# Minibinder designs against a bacterial DUF721 domain-containing protein

A phenylalanine on one of the target's helices is the landmark of this site, lying between a hydrophobic stretch of helical surface and a group of strands. The target is a bacterial DUF721 domain-containing protein, and the binder is a helical minibinder of 94 residues. All structures and binding effects here are computed, not measured.

Target sequence: MKSKRKKTKGFDSLSDILPNVINTFRHSPDEKLLQVFEIWNQAVGESVSQNAQPSAFKGRLLLVEVNSSVWMHQLQFLKEDIIRKINETMEEEVVEDIKFKIGTP

Starting binder: SPEDEEHAARLIRLLESMLELIEAVLAYLEANGDDVDEELIEELRAEAPEIKEIIEIARKNPDKRWLIRQLQRIVGSKAFRAMRRLIKRIEKQQ

Predicted structure:
């Protein structure tokens, strides 16, 4: 049986509409990727961010594209620190692991 | 490739969700904001049509890498970061 109320409050109150929109957005799987985009430079620094960019989540695995094998090798040593920084900033255990792939960020 | 097309479709849906959020925040600020929120209102008003145009372009020619660049630009903007801080404050007041 389909719901008889398809839309939120319509024109009644913004106090009812905004929390629902925020809640839906924050629980979207891809919203976490947007948050990682936002904090990436802070987490890895300017030099790294010019050569490596997050691209997707597969579950709790963050895929990061890097522009060279040299950077990919260097970032493996920093992986656990990067994971820790991301999760601390987001106040949530969003990332369990990172997989680095050669790509063109 | 089919995998890239599916990924682009997910990114388009993400842009659609971002637009919905921006429009809801704009409505909130226009009803409840004061003079200090005016700059954010103007910046979000300018950003909403740009996101709508990006969505229209992407629906015609989905491109995963182009979409990621657009998303990175949007979330890195001053307006989007300010909006996200506002949302956190609203959530904490509840």
């Amino acid at each position: 049986m389909k719901s008889k109320r398809k839309k939120t409050k319509g024109f009644d109150s913004l106090s009812d509409i905004l929390p629902n929109v925020i809640n839906t957005f924050r629980h979207s799987p891809d919203e976490k990727l947007l948050q990682v985009f936002e904090i990436w430079n802070q987490a890895v620094g300017e030099s790294v961010s010019q050569n490596a960019q997050p691209s997707a989540f597969k579950g709790r695995l963050l895929l990061v594209e890097v522009n060279s094998s040299v950077w990919m090798h260097q970032l493996q040593f920093l992986k656990e620190d990067i994971i820790r920084k991301i999760n601390e900033t987001m106040e949530e255990e969003v990332v369990e692991d990172i997989k680095f792939k050669i790509g063109t960020p | 490739s089919p995998e890239d097309e599916e990924h682009a479709a997910r990114l388009i849906r993400l842009l659609e969700s971002m637009l919905e959020l921006i429009e809801a925040v704009l409505a909130y600020l226009e009803a409840n904001g004061d003079d200090v929120d005016e700059e954010l209102i103007e910046e979000l008003r300018a950003e909403a049509p740009e996101i709508k145009e990006i969505i229209e372009i992407a629906r015609k020619n989905p491109d995963k890498r182009w979409l990621i660049r657009q998303l990175q630009r949007i979330v890195g903007s001053k307006a989007f970061r300010a909006m996200r801080r506002l949302i956190k404050r609203i959530e904490k007041q509840q």

That phenylalanine is the target's F37. At the start, the binder's helix 3 rests against it, helix 1 runs along the target's V21, I22, F25 and L34, and helix 4 forms salt bridges to the target's R26 and E38. Every change is to the binder and is made on the running best, initially the starting design.

Design 1. E20Q and A27E alter helix 1, where E20 packs on the target's V21 and A27 on the target's L14. The design scores about level with the start, and neither change is kept. The binder shifts: Q20 only grazes target I17, while E27 meets target G10 and hydrogen-bonds to target S13. Contacts gained and lost along the helix may roughly cancel.

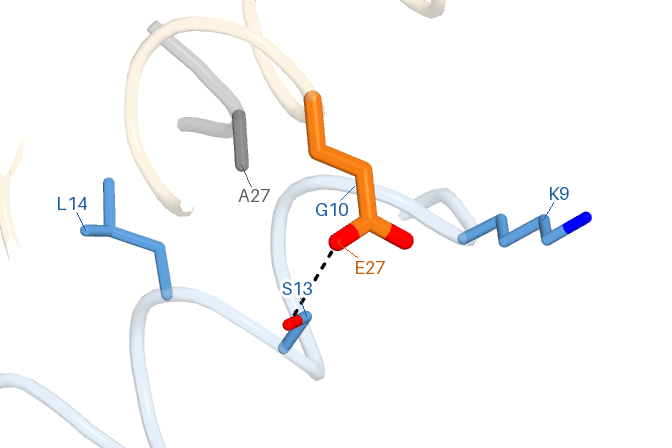
A27E beside target K9, G10, S13 and L14, with the old side chain gray, the new one orange and target residues blue. Here and below, any dashes link polar atoms that lie close in one sampled model; the description keeps to bonds found in a majority of the models.

Design 2. I68W replaces a helix 3 isoleucine that lies against the target's F37 and S55. Predicted binding is weaker, so the start remains the running best. The model cannot place this binder with confidence, leaving no reliable new contacts to read. The indole ring may be too large for the space between the target's helix and strand.

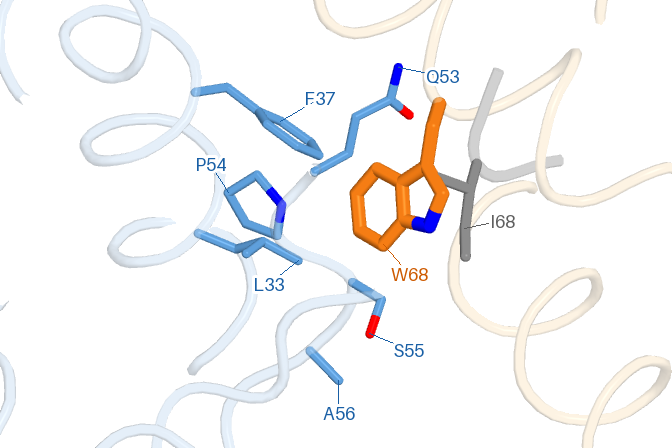
I68W with target L33, F37, Q53, P54, S55 and A56.

Design 3. V75R puts arginine on helix 3 where valine contacts the target's L34 and F37. This design scores below the running best and is dropped. Again no dependable pose emerges. A long, charged side chain is plausibly a poor replacement for a compact one against these hydrophobic residues.

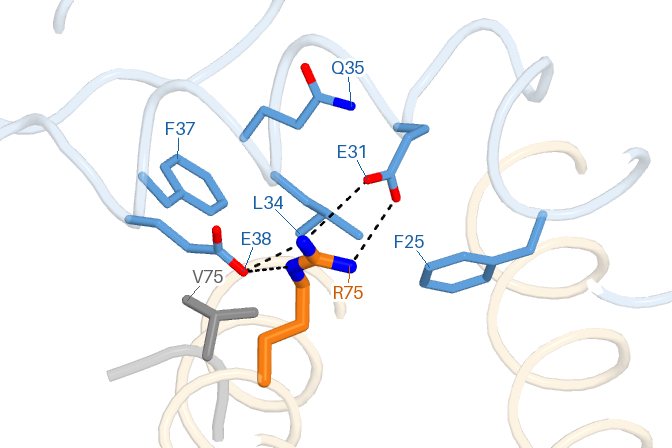
V75R with target F25, E31, L34, Q35, F37 and E38.

Design 4. I68A shortens the residue touching the target's F37 and S55, and R84K replaces the helix 4 arginine paired with target E38. The design is predicted to bind far more tightly and becomes the running best. A68 packs on target F37 and Q53, and K84 preserves the salt bridge. A smaller residue at 68 may let the binder seat more comfortably, but the gain belongs to the two changes together.

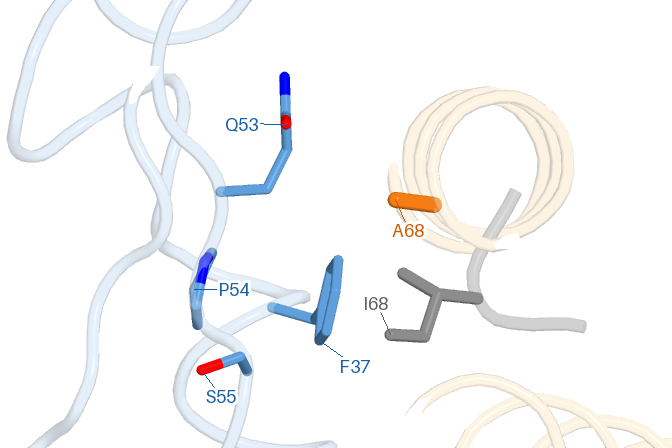
I68A with target F37, Q53, P54 and S55.

Design 5. Q72E and E91R both alter charge. On helix 3, Q72 lies against the target's F37 and W40; on helix 4, E91 touches target I22 and forms a salt bridge with target R26. The result scores far below the running best and is discarded. E72 barely reaches the aromatic rings, and R91 brings a positive charge close to R26. Lost packing and repulsion could each contribute.

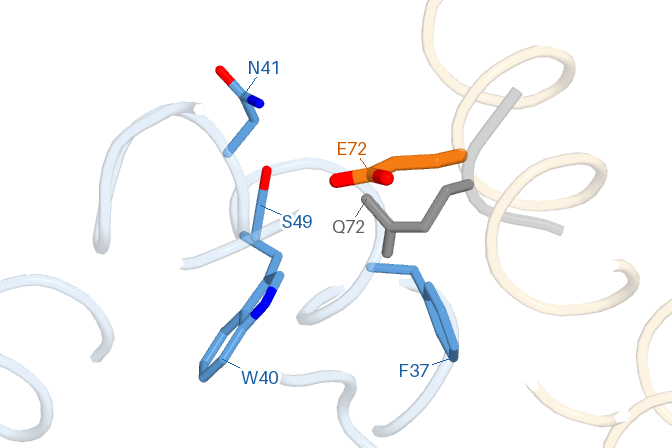
Q72E with target F37, W40, N41 and S49.

Design 6. R10Q and L11Q place neighboring glutamines on helix 1. R10 contacts the target's D30, L33 and A56 and hydrogen-bonds to the backbone of target S55, while L11 touches target F37. Binding is predicted to be tighter, and both changes carry forward. Q10 keeps L33 and A56 but bonds to the backbone of target F57, and Q11 rests on S55. Neutral amides may suit this strand edge, though their separate effects are unknown.

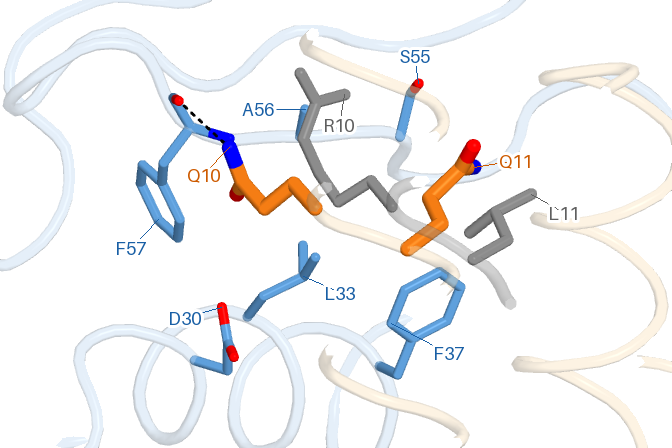
R10Q and L11Q with target D30, L33, F37, S55, A56 and F57.

Design 7. A24I and A27G lie late in helix 1, where A24 packs on the target's L18 and V21 and A27 only brushes the target's L14. The pair scores below the running best and is not kept. I24 retains only V21, G27 still makes little contact, and binder E20 and L21 lose packing. The isoleucine may push the helix away, and glycine may make it less stable.

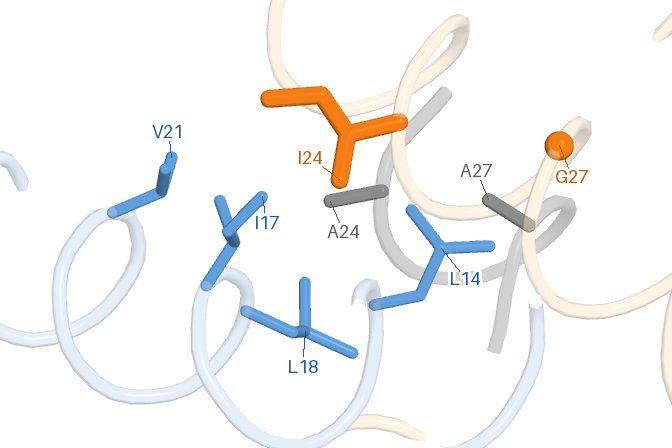
A24I and A27G with target L14, I17, L18 and V21.

Design 8. L71A trims a helix 3 leucine that sits against the target's F37. The design is predicted to bind much more weakly, and the leucine stays. A71 still touches F37, and binder L14 now reaches the ring too. A methyl group probably covers too little of the aromatic surface, and may also leave a gap between the binder's own helices.

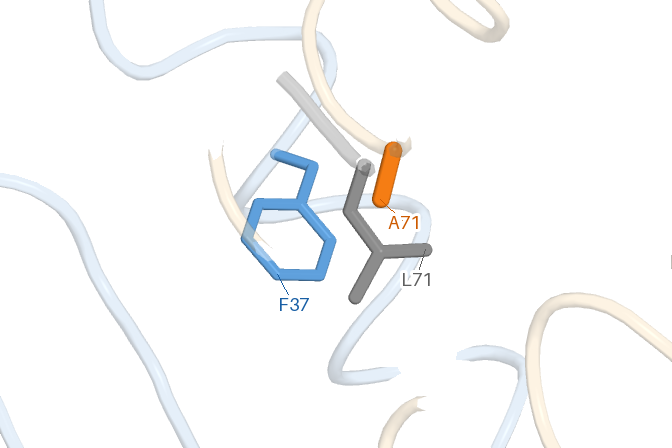
L71A with target F37.

Design 9. Q10L exchanges the helix 1 glutamine that packs on the target's L33 and A56 and bonds to the backbone of target F57. It scores far below the running best and is set aside. L10 keeps only A56, and other helix 1 contacts fall away. Leucine is close to glutamine in size but has no polar tip, so the missing backbone hydrogen bond is a likely cause.

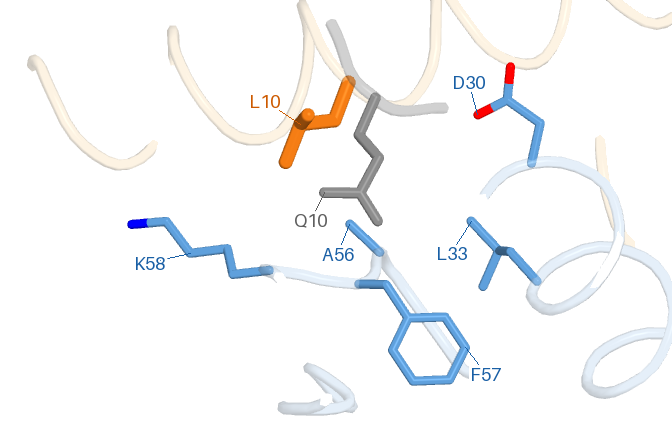
Q10L with target D30, L33, A56, F57 and K58.

Design 10. R13I replaces a helix 1 arginine that forms a salt bridge with the target's D30. Predicted binding is far weaker, so R13 is retained. I13 scarcely touches D30. A branched hydrocarbon offers the aspartate no polar partner and favors a helix less than arginine does, either of which could matter.

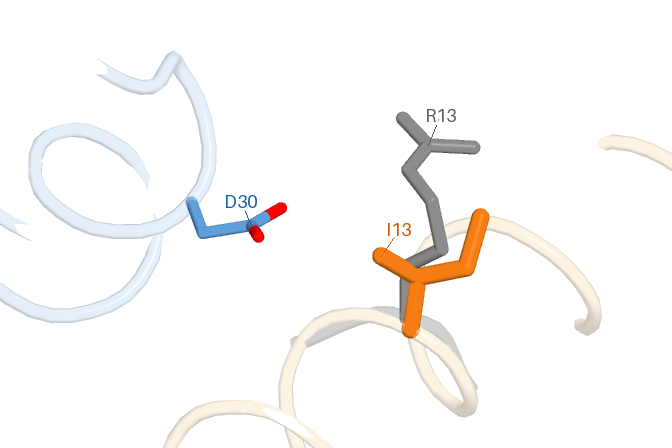
R13I with target D30.

Design 11. V75M lengthens the helix 3 residue that meets the target's L34, F37 and E38. The design falls far below the running best and goes no further. M75 touches the same residues, but binder Q72 loses target F37 and helix 1 loses contacts with target L18 and F25. Taken with V75R, this suggests that a long side chain fits poorly here, charged or not.

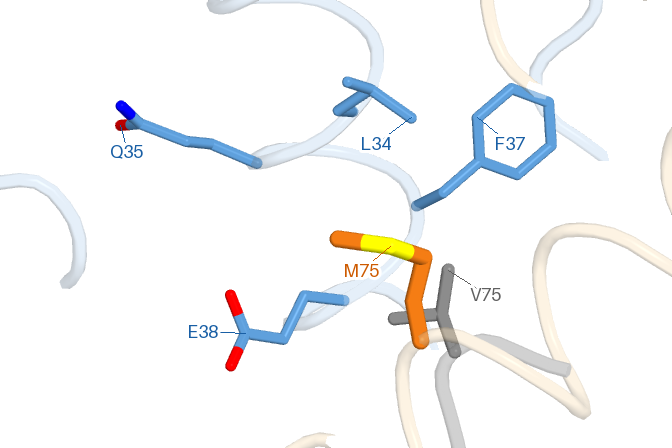
V75M with target L34, Q35, F37 and E38.

Design 12. H7I changes a histidine early in helix 1 that lies on the target's strand residues A56 and L63. The design is predicted to bind more tightly and takes over as the running best. I7 has the same partners, and an aliphatic side chain probably matches them better than a polar ring. Binder Q11 gains a hydrogen bond to target S55, and binder L14 packs on target F37. Binder R13 loses its salt bridge, so that bridge alone may not explain design 10.

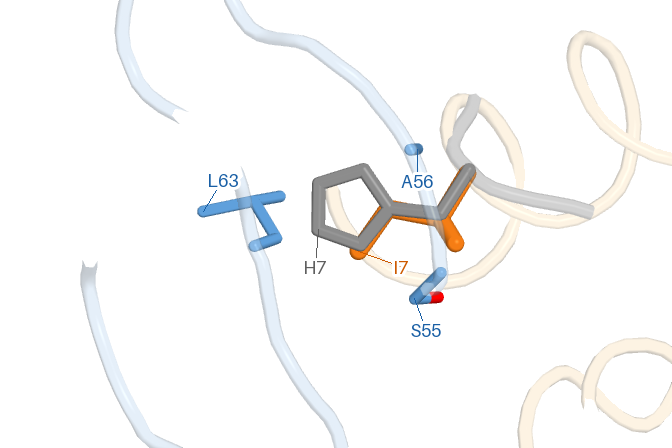
H7I with target S55, A56 and L63.

Design 13. L14I and M18P affect the middle of the binder's helix 1. Its L14 contacts the target's D30, L33, L34 and F37, whereas M18 only skims target L34. Together they score far below the running best, and neither is kept. I14 loses L34, which P18 picks up, and binder Q11 and S17 lose hydrogen bonds. Proline probably distorts the helix, although the branching of isoleucine could also hurt.

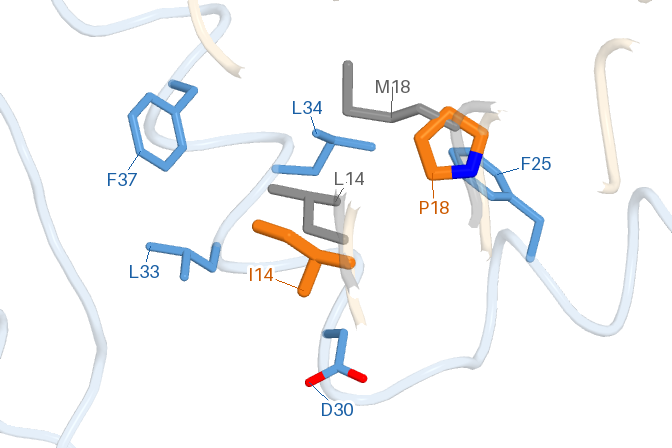
L14I and M18P with target F25, D30, L33, L34 and F37.

Design 14. Q11M replaces the glutamine hydrogen-bonded to the target's S55, and A68M enlarges a residue now in only light contact with target F37, Q53, P54 and S55. The prediction is for weaker binding, and the running best stands. M11 touches S55 without the bond, M68 reaches target Q53, S55 and E65, and binder Q72 loses its bond to the backbone of target S49. Crowding at 68 would fit the earlier designs, but Q11M may share the cost.

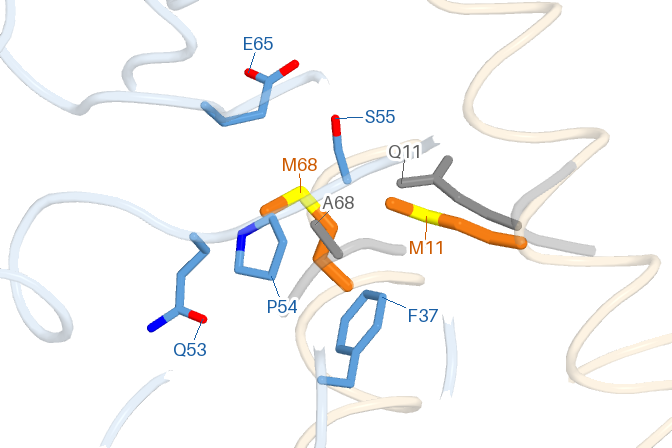
A68M and Q11M with target F37, Q53, P54, S55 and E65.

Design 15. E3Q and Y28F sit at opposite ends of helix 1, where E3 forms a salt bridge with the target's K101 and Y28 packs on target L18. The design scores about the same as the running best, which is unchanged. Q3 only grazes target K58 and K101, while F28 holds on to L18. Neither the peripheral salt bridge nor the tyrosine hydroxyl seems to contribute much.

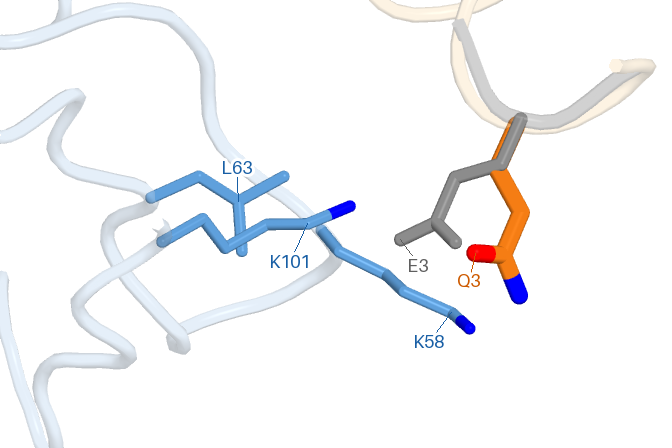
E3Q with target K58, L63 and K101.

Design 16. E47A changes a helix 2 residue with no persistent target contact, and L71I reshapes the leucine against the target's F37. Predicted binding is essentially unchanged, and the pair is not carried forward. A47 remains out of steady contact, and I71 packs on F37. Set beside L71A, this suggests that hydrophobic bulk matters more at 71 than exact branching.

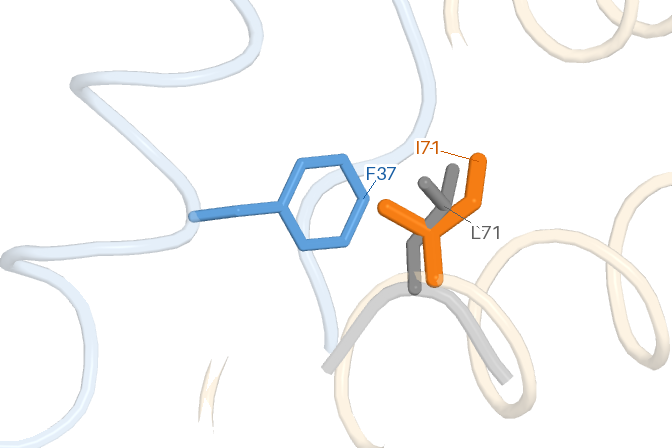
L71I with target F37.

Design 17. Q10M and F80L alter helices 1 and 4. Q10 lies on the target's L33, A56 and F57 and bonds to the F57 backbone, while F80 contacts target L34. The design is predicted to bind far more weakly and is dropped. M10 keeps only A56, and L80 makes no lasting target contact. The lost hydrogen bond echoes Q10L, though removing the ring at 80 may add to the penalty.

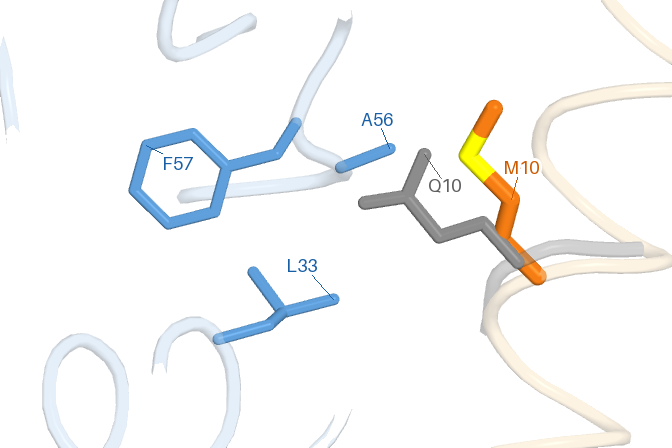
Q10M with target L33, A56 and F57.

Design 18. L14F and L21Y put aromatic rings on the binder's helix 1. Its L14 packs on the target's D30, L33, L34 and F37, and its L21 on target V21 and I22. This pair scores far below the running best and is not adopted. F14 keeps the same partners, Y21 loses V21, and binder I7 and Q10 lose some packing. The added bulk may lift the helix off the surface.

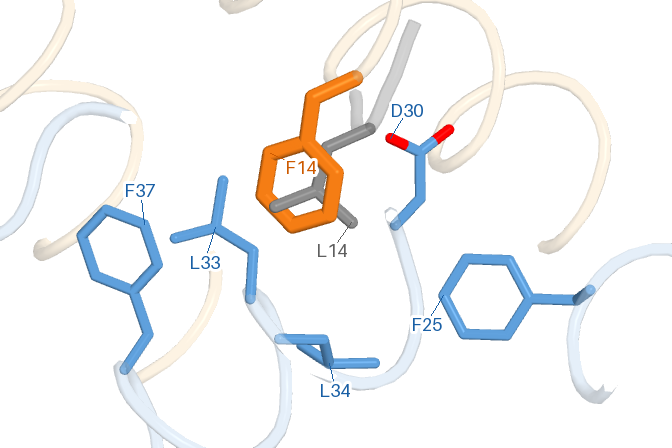
L14F with target F25, D30, L33, L34 and F37.

Design 19. L71K puts a charge where leucine meets the target's F37, and E91A removes the glutamate that touches target I22 and pairs with target R26. Much weaker binding is predicted, so the running best holds. K71 still lies against F37, but A91 hardly reaches R26, and binder Q11 loses its hydrogen bond. Both a charge in a hydrophobic setting and the missing salt bridge are plausible costs.

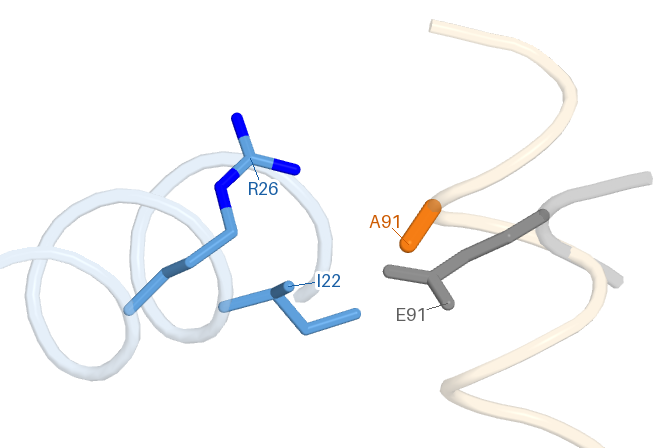
E91A with target I22 and R26.

The best overall is design 12, which carries H7I, R10Q, L11Q, I68A and R84K. It scores far above the start, and its interface is predicted with confidence.

Final binder: SPEDEEIAAQQIRLLESMLELIEAVLAYLEANGDDVDEELIEELRAEAPEIKEIIEIARKNPDKRWLARQLQRIVGSKAFRAMKRLIKRIEKQQ

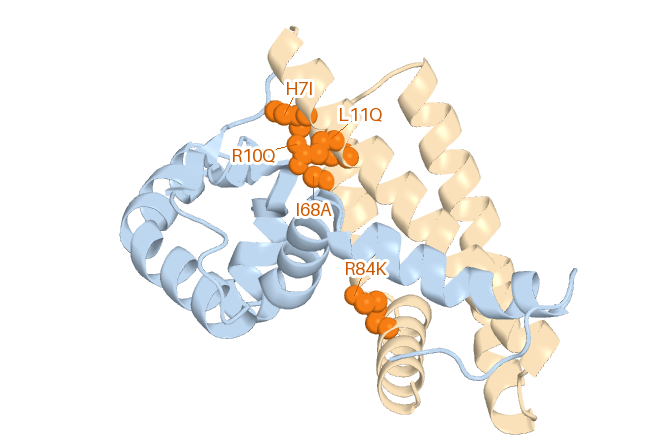
The final complex, with the target pale blue, the binder pale orange and side chains that differ from the start as orange spheres.

The predictions favor closely fitted hydrophobic side chains around the target's L34 and F37: leucine or isoleucine at binder position 71, valine at 75 and leucine at 14. On the target's strands, they favor isoleucine at binder position 7 against A56 and L63, and glutamine at 10 to bond to the F57 backbone. Arginine is preferred to isoleucine at binder position 13, near target D30. Single changes support the choices at 7, 10, 13, 71 and 75, while position 14 is tested only in pairs.

Also on paired evidence, the predictions lean toward glutamine at binder positions 11 and 72, alanine at 24 and 68, leucine at 21 and phenylalanine at 80. They likewise support lysine at 84 opposite target E38 and glutamate at 91 opposite target R26. Binder positions 3, 28 and 47 appear tolerant of the changes tried. The features to avoid, as modelled, are bulk at 68, long side chains at 75, a small or charged residue at 71, a nonpolar residue at 10, proline or added aromatic bulk in the middle of helix 1, and positive charge facing target R26.